# A nanobody against a Micromonospora GNAT protein

The target is a predicted acetyltransferase of the GNAT superfamily from Micromonospora, and the sequence here may be one domain of it.

Target sequence: MSSEEQALVAEELIDSVERGRFELYRDGELVGWLYYTHLKPNRYALRHTEVESSHQHQGVAGAMVRRVFDEIRAREGTITAICPFVVEFLSRTTTYADLIDARHPGYSDRAAAESAQAKTGG

The site centers on a long loop late in the target chain, flanked by strand residues and a helical stretch near the C-terminus. The binder is a nanobody (VHH), numbered sequentially along its chain rather than by an antibody scheme.

Starting nanobody: QVQLQESGGGLVQAGGSLRLSCAASGSDFIISWMGWYRQAPGKQRELVAHSNNFGNTEYADSVKGRFTISRDNAKNTVYLQMNSLKPEDTAVYYCNAEAMNLNFRFYDYWGQGTQVTVSS

In silico complex, binder last:
């Protein structure tokens, strides 16, 4: 999308508690979603990231993960890194290292996260 | 299922050193924390040291500065270097691993224990 189109796009993150996922909308269109499970109250195991097929390669996953992390930080929560995309994202920056749950941090290696996801089918 | 294989331990004079190791094996799990607990006769099992897969460590106050935990994530193996040993360190040392399976169920796994005896 052009810079002018991005300036006009309304982006909104919605926590769909009933579906167990954060949902990213652009101009009212669902463009990505990130499934989670609560390990305990306010502790988010981030399990699986999806991007709508027509919106791939447009930075949707990265933008969504950043908004999800900001929201969890605002809730004073923590994350457990299960999703391979989240694992890789965390490996490339220290900006969100404070969110990683000390008791249950999740995978520190993307390859391990990918192998586990293939075994669970999801 | 996680299996823990411990080695090390034995009899040593006060001021001496020992090195314990514990390797975790199995599939379909995340091992977050690995480390060592100890239990002396008539006492409750207590944390000695443990390390998570992100490099965080915790030590009991009584061993801080004398014991060092290290971890090789590629081998799922933890090591406890015990220096400046004292008779009060005498105990059975148990390897522990805290793990999550692919269905987000949490388990604690324990080794069979190895005796450490420090003579004065």
């Amino acid at each position: 999308m052009s810079s002018e189109e991005q300036a006009l796009v309304a982006e909104e993150l919605i926590d769909s508690v009933e579906r167990g996922r954060f949902e990213l909308y652009r101009d009212g269109e669902l463009v990505g979603w990130l499934y989670y499970t609560h390990l305990k109250p306010n502790r988010y195991a981030l399990r699986h990231t999806e991007v709508e097929s027509s919106h791939q390669h447009q930075g949707v996953a990265g933008a969504m993960v950043r908004r999800v992390f900001d929201e969890i930080r605002a809730r004073e929560g923590t994350i457990t890194a299960i999703c391979p995309f989240v694992v890789e994202f965390l490996s490339r920056t220290t900006t969100y290292a404070d969110l990683i749950d000390a008791r249950h941090p999740g995978y520190s290696d993307r390859a391990a996260a990918e192998s586990a996801q293939a075994k669970t089918g999801g | 299922q996680v299996q823990l294989q411990e080695s090390g331990g034995g009899l040593v004079q006060a001021g001496g050193s020992l090195r314990l190791s514990c390797a975790a094996s199995g599939s379909d799990f995340i091992i977050s924390w690995m480390g060592w607990y100890r239990q002396a006769p008539g006492k409750q099992r207590e944390l000695v040291a443990h390390s998570n897969n992100f490099g965080n460590t915790e030590y009991a106050d009584s061993v801080k500065g004398r014991f060092t935990i290290s971890r090789d994530n590629a081998k799922n193996t933890v090591y406890l270097q015990m220096n400046s040993l004292k008779p009060e360190d005498t105990a059975v040392y148990y390897c522990n691993a805290e793990a999550m399976n692919l269905n987000f169920r949490f388990y604690d796994y324990w080794g069979q224990g190895t005796q450490v005896t420090v003579s004065s």

All complexes here are modeled, so every structure and binding outcome is a prediction rather than a measurement. Mutations are always in the binder, and each mutant is compared with the baseline, the best design up to that point.

## The target's helical edge and strands

The first mutant combines p.Asp28Leu and p.Leu102Pro, and its predicted binding is much weaker. In the baseline, Asp28 of CDR1 forms a salt bridge with target Lys119, while Leu102 of CDR3 rests against target Thr120. The mutant has no reliable docked arrangement. Leucine cannot pair with a charge, and proline restricts the backbone, so either could be responsible.

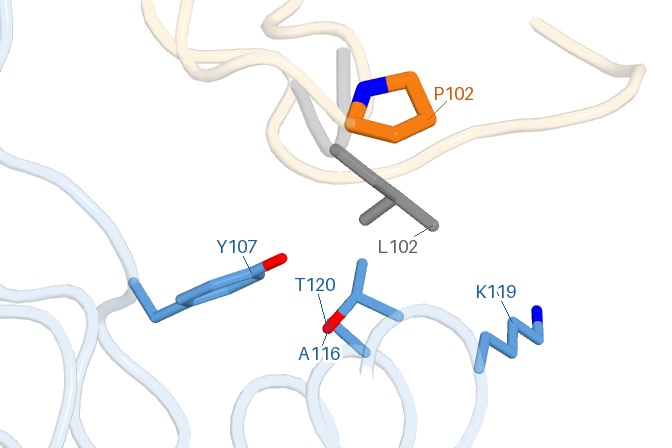
Binder p.Leu102Pro near target Ala116, Lys119 and Thr120, with the old side chain in gray, the new one in orange and target residues in blue. Only one of the repeated predictions is pictured each time, with dashes for its possible hydrogen bonds; some don't hold up in repeat predictions, and the text doesn't count them.

On its own, p.Leu102Lys is predicted to impair binding severely. Leucine's contact with target Thr120 gives way to a complex too uncertain to read. A plausible cause is that lysine replaces a greasy side chain with a positive charge close to the target's own Lys119.

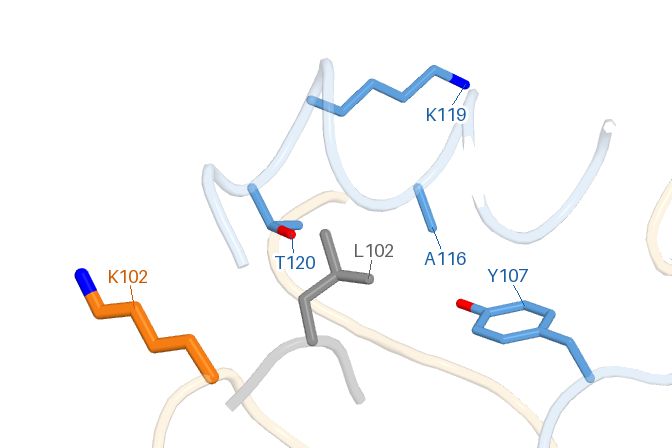
Binder p.Leu102Lys with target Tyr107, Ala116, Lys119 and Thr120.

With p.Asp28Gln and p.Phe106Pro together, predicted affinity is far lower. Glutamine lacks the charge for the bridge to target Lys119, and proline lacks the aromatic face that CDR3's Phe106 lays on target Leu39 and His104. The model settles on no clear pose, and the two effects cannot be separated.

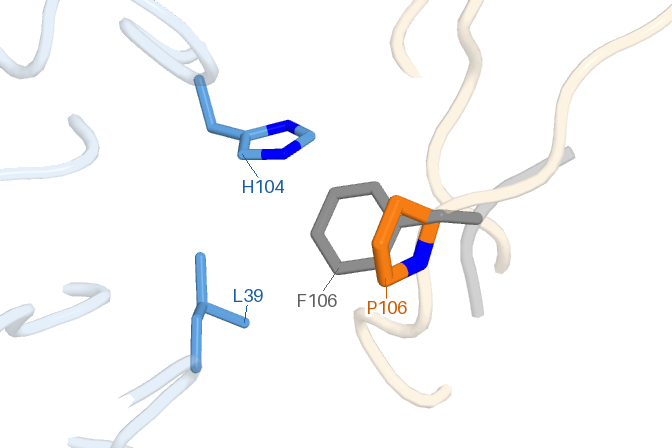
Binder p.Phe106Pro with target Leu39 and His104.

## The long target loop and its rim

The CDR2 mutation p.Phe54Tyr is predicted to strengthen binding. Tyrosine keeps the ring's contacts with target Ile100, Pro105, Tyr107 and Ser108, and adds a hydrogen bond to the backbone of Tyr107. Loops often leave backbone groups available, and the added hydroxyl probably satisfies one at no cost in packing. This mutant becomes the baseline.

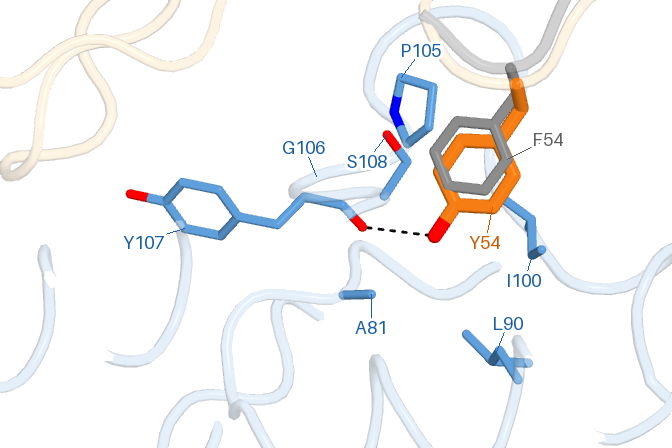
Binder p.Phe54Tyr among target Ile100, Pro105, Tyr107 and Ser108.

Pairing p.Ile30Tyr with p.Phe106Trp makes predicted binding much stronger. In CDR1, Tyr30 retains isoleucine's contacts with target Gly106 and Tyr107 and reaches Ala112. It also hydrogen-bonds to Ser108 and to the backbone of Ser108 and Asp109. Trp106 still covers target Leu39 and His104, and its larger ring extends to Thr80.

Elsewhere, binder Asn53 gains a hydrogen bond to target Ser108, and binder Met100 settles against target Ile82 and Tyr107. Binder Glu58 loses a salt bridge to target Arg103, and binder Phe104 leaves target Leu39. Broader packing and new polar contacts seem to outweigh these losses, though this comparison cannot divide the credit. Both mutations are carried forward.

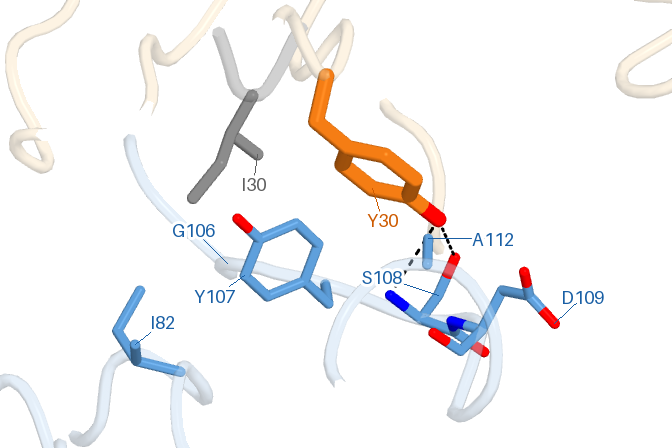
Binder p.Ile30Tyr with target Gly106, Tyr107, Ser108, Asp109 and Ala112.

The single mutant p.Asp28Phe is far inferior by the score. Its placement on the target is unresolved, whereas the baseline pairs Asp28 with target Lys119. Since nothing else changes, position 28 itself matters, probably because a bulky neutral ring cannot replace the salt bridge.

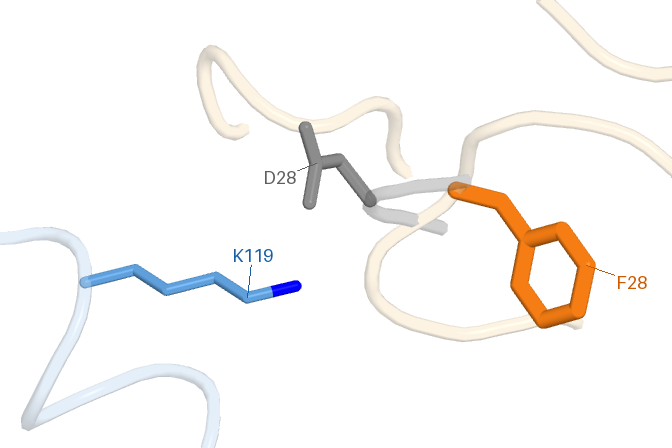
Binder p.Asp28Phe beside target Lys119, with the mutant laid onto the baseline pose.

Predicted affinity is much lower with p.Tyr54Asp, and no dependable complex emerges. Aspartate can accept hydrogen bonds, but it is too short to cover target Ile100, Pro105, Tyr107 and Ser108 as tyrosine does. Placing a charge against this partly nonpolar patch is probably costly too.

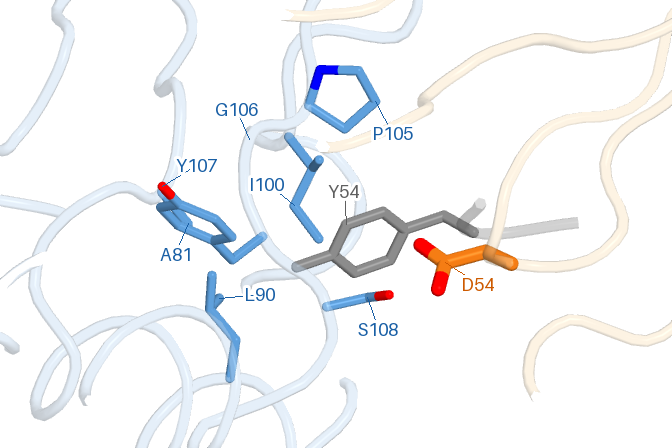
Binder p.Tyr54Asp superimposed on the baseline pose, with target Ile100, Pro105, Tyr107 and Ser108.

Also in CDR2, p.Asn52Tyr is predicted to weaken binding greatly. Asn52 hydrogen-bonds to the backbone of target Ala102 in the baseline, while the mutant cannot be placed with confidence. The short amide presumably fits a close approach to the loop, where a tyrosine ring would crowd the surface and hold its hydroxyl too far out.

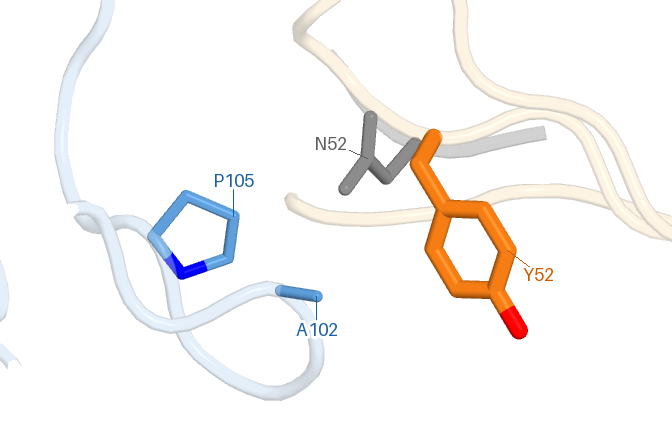
Binder p.Asn52Tyr overlaid on the baseline pose, next to target Ala102 and Pro105.

## CDR3 and CDR2 across the loop and strands

For p.Glu98Gly in CDR3, predicted binding is weaker. Glu98 makes a salt bridge with target Arg103 and a hydrogen bond to His104, whereas glycine keeps no stable contact. Binder Ser32 and Asn53 pick up packing against target Pro105 and Ser108, respectively, but this apparently does not make up for the missing carboxylate.

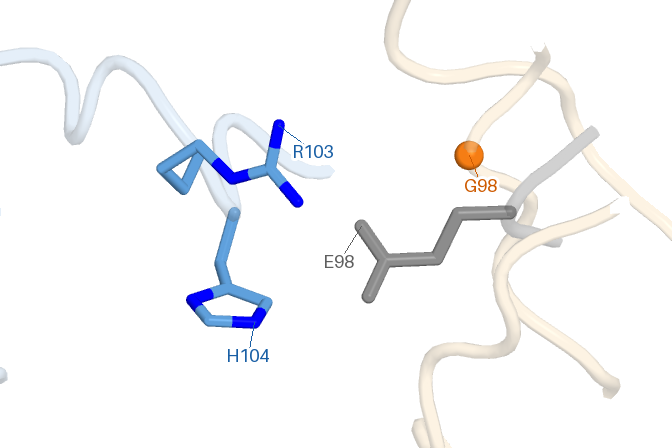
Binder p.Glu98Gly with target Arg103 and His104.

The double mutant p.Tyr54Leu with p.Phe104Tyr is predicted to impair binding heavily, and its orientation is uncertain. Leu54 has neither the flat ring nor the hydroxyl that tyrosine offers the target loop. Tyr104 adds a polar tip to a CDR3 ring that lies against target Arg47 and Ile82. Either change, or both, could explain the result.

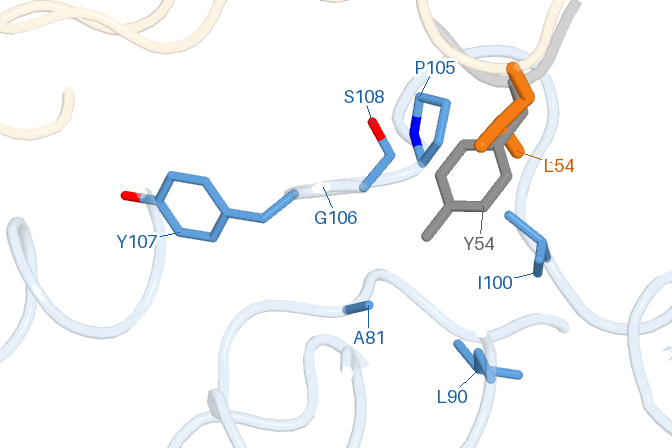
Binder p.Tyr54Leu placed on the baseline pose, among target Ile100, Pro105, Tyr107 and Ser108.

With p.Met100Ala, predicted affinity falls far below the baseline. The flexible CDR3 methionine lies across target Ile82, Gly106 and Tyr107, while the alanine mutant yields no trustworthy pose. A methyl group probably leaves a gap where those residues meet.

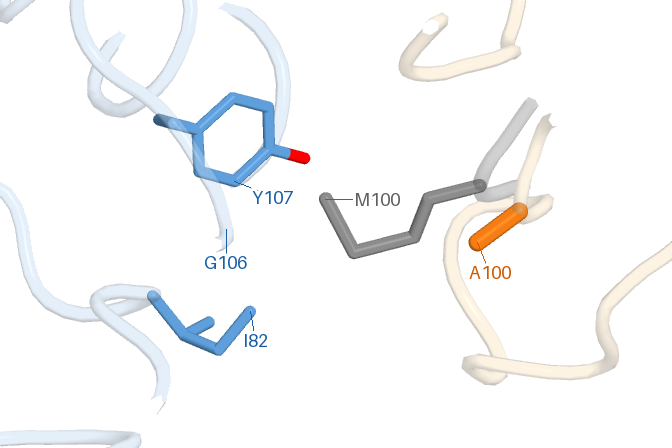
Binder p.Met100Ala set into the baseline pose, with target Ile82, Gly106 and Tyr107.

The mutant carrying p.Asn56Leu and p.Phe104Leu is superior by the score. Asn56 in CDR2 only grazes target Ala102, whereas leucine packs against it, a reasonable match for a small nonpolar residue. Leu104 preserves phenylalanine's contacts with target Arg47 and Ile82, so those do not require a ring. Neither mutation is tested alone, and both enter the baseline.

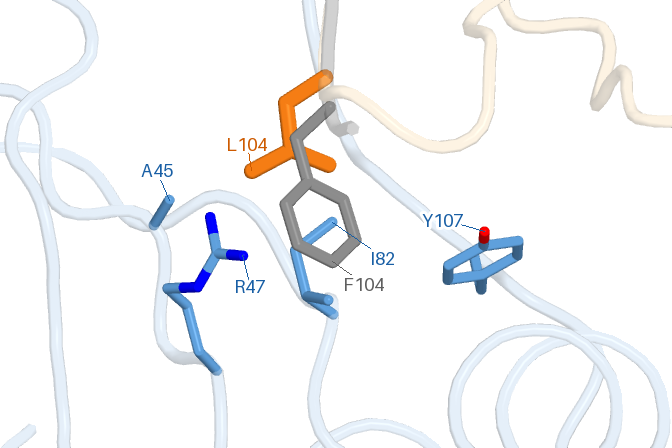
Binder p.Phe104Leu with target Ala45, Arg47, Ile82 and Tyr107.

Together, p.Asn53Thr and p.Trp106Phe are predicted to weaken binding. In CDR2, Thr53 keeps the packing and hydrogen bonds with target Ser108 and touches Pro105, but loses asparagine's hydrogen bond to the Gly106 backbone. Phe106 holds target Leu39 and His104 but no longer reaches Thr80. Each smaller side chain gives up a contact, and their shares of the decline are unknown.

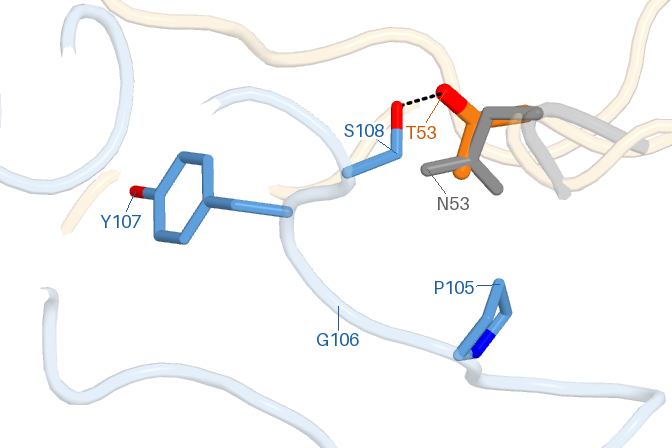
Binder p.Asn53Thr with target Pro105, Gly106, Tyr107 and Ser108.

## Target contacts from loop to helix and strand

The reversion p.Tyr30Ile gives lower predicted affinity. Isoleucine still touches target Gly106 and Tyr107, but the contact with Ala112 and the hydrogen bonds to Ser108 and Asp109 disappear. This isolates a contribution from Tyr30, most likely through its reach and its hydroxyl.

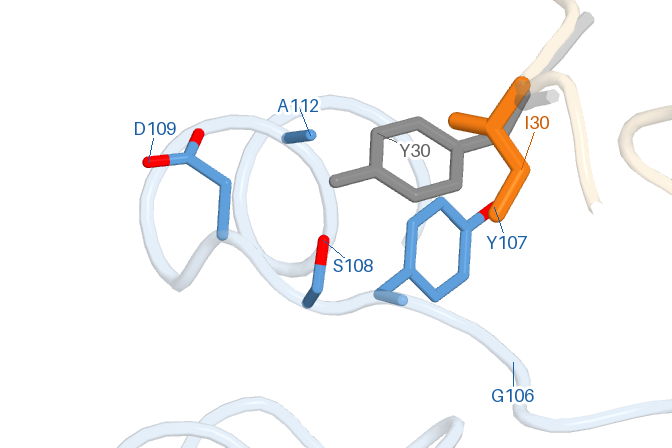
Binder p.Tyr30Ile with target Gly106, Tyr107, Ser108, Asp109 and Ala112.

Predicted binding is essentially unchanged by p.Asp28Glu. Glutamate maintains the salt bridge with target Lys119, whose flexible side chain can presumably accommodate the extra methylene. Charge appears to matter more than exact length here. The baseline keeps Asp28.

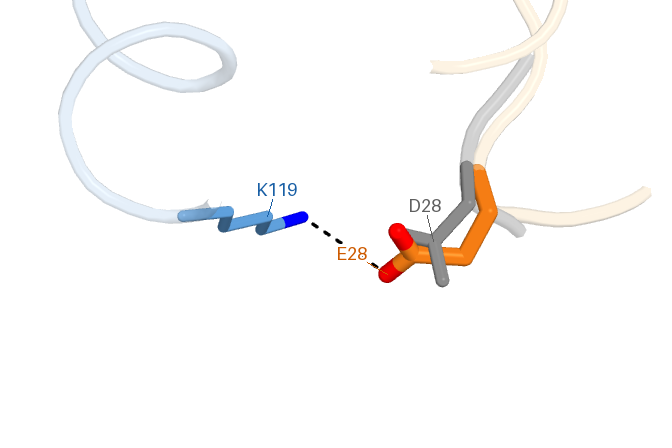
Binder p.Asp28Glu beside target Lys119.

Combining p.Asp28Gly and p.Asn53Arg leaves predicted binding much weaker, with no well-defined complex. Glycine removes the partner of target Lys119. Arginine puts a long, charged side chain where Asn53 fits closely against target Gly106 and Ser108. Because position 28 is already known to be sensitive in these models, the result says little about arginine alone.

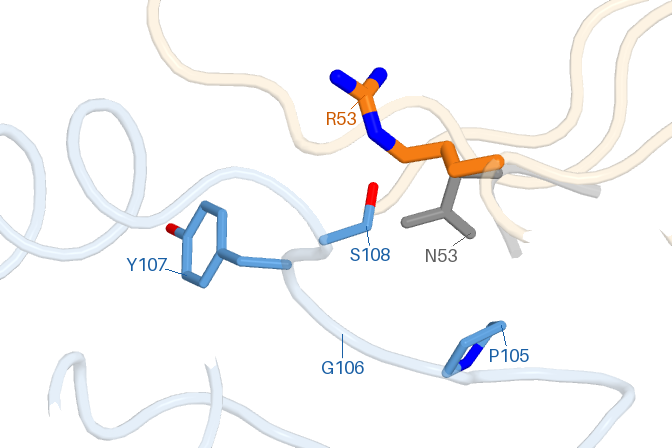
Binder p.Asn53Arg laid onto the baseline pose, with target Pro105, Gly106, Tyr107 and Ser108.

The mutation p.Leu104Asn is predicted to impair binding. Asparagine still contacts target Ile82 and trades packing against Arg47 for a hydrogen bond to it. Binder Glu98 also gains a hydrogen bond to target His104. The added bonds do not explain the decline, but an amide may be costly to strip of water and a poorer cover for this surface than leucine.

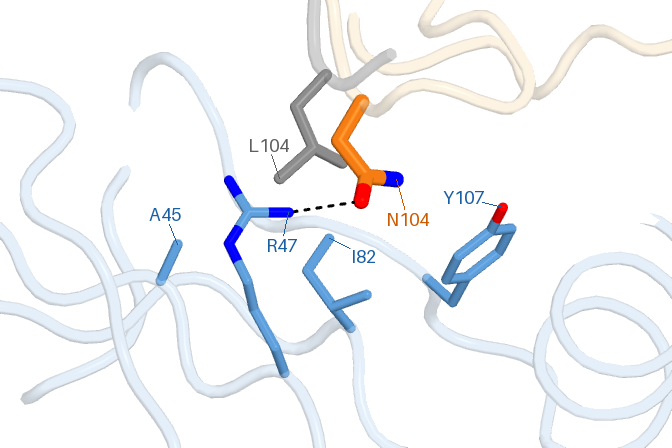
Binder p.Leu104Asn with target Ala45, Arg47, Ile82 and Tyr107.

## The whole interface

The best design carries p.Ile30Tyr, p.Phe54Tyr, p.Asn56Leu, p.Phe104Leu and p.Phe106Trp. Its predicted binding is much stronger than that of the starting nanobody, and its interface is modeled with confidence.

Final nanobody: QVQLQESGGGLVQAGGSLRLSCAASGSDFYISWMGWYRQAPGKQRELVAHSNNYGLTEYADSVKGRFTISRDNAKNTVYLQMNSLKPEDTAVYYCNAEAMNLNLRWYDYWGQGTQVTVSS

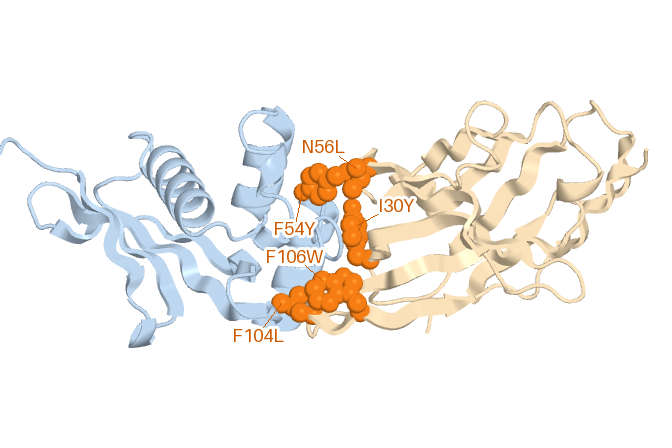
The final complex, with the target in pale blue, the binder in pale orange and the side chains that differ from the start as orange spheres.

Along the target's long loop, the predictions favor side chains that both pack and hydrogen-bond to the backbone. Tyrosines at binder positions 30 and 54 have the clearest support. Binder Asn52 and Asn53 supply compact polar contacts, and Trp33, which is never varied, bonds to the backbone of target Ala102 and Arg103.

The models also favor acidic partners for two positive charges on the target: aspartate or glutamate at binder position 28 for Lys119, and glutamate at 98 for Arg103. In CDR3 they prefer nonpolar bulk, with Met100 over target Ile82 and Tyr107, Leu102 against the helix (at Ala116 and Lys119 in the final model), and Leu104 on Arg47 and Ile82. Binder Trp106 and Leu56 add coverage, though their support comes only from paired mutations.

The predictions argue against removing either acidic partner, shrinking binder Met100, putting a bulky ring at 52, or introducing aspartate at 54 or lysine at 102. A new hydrogen bond appears to help when it adds to existing packing, as at position 54, but not when it replaces packing, as at 104.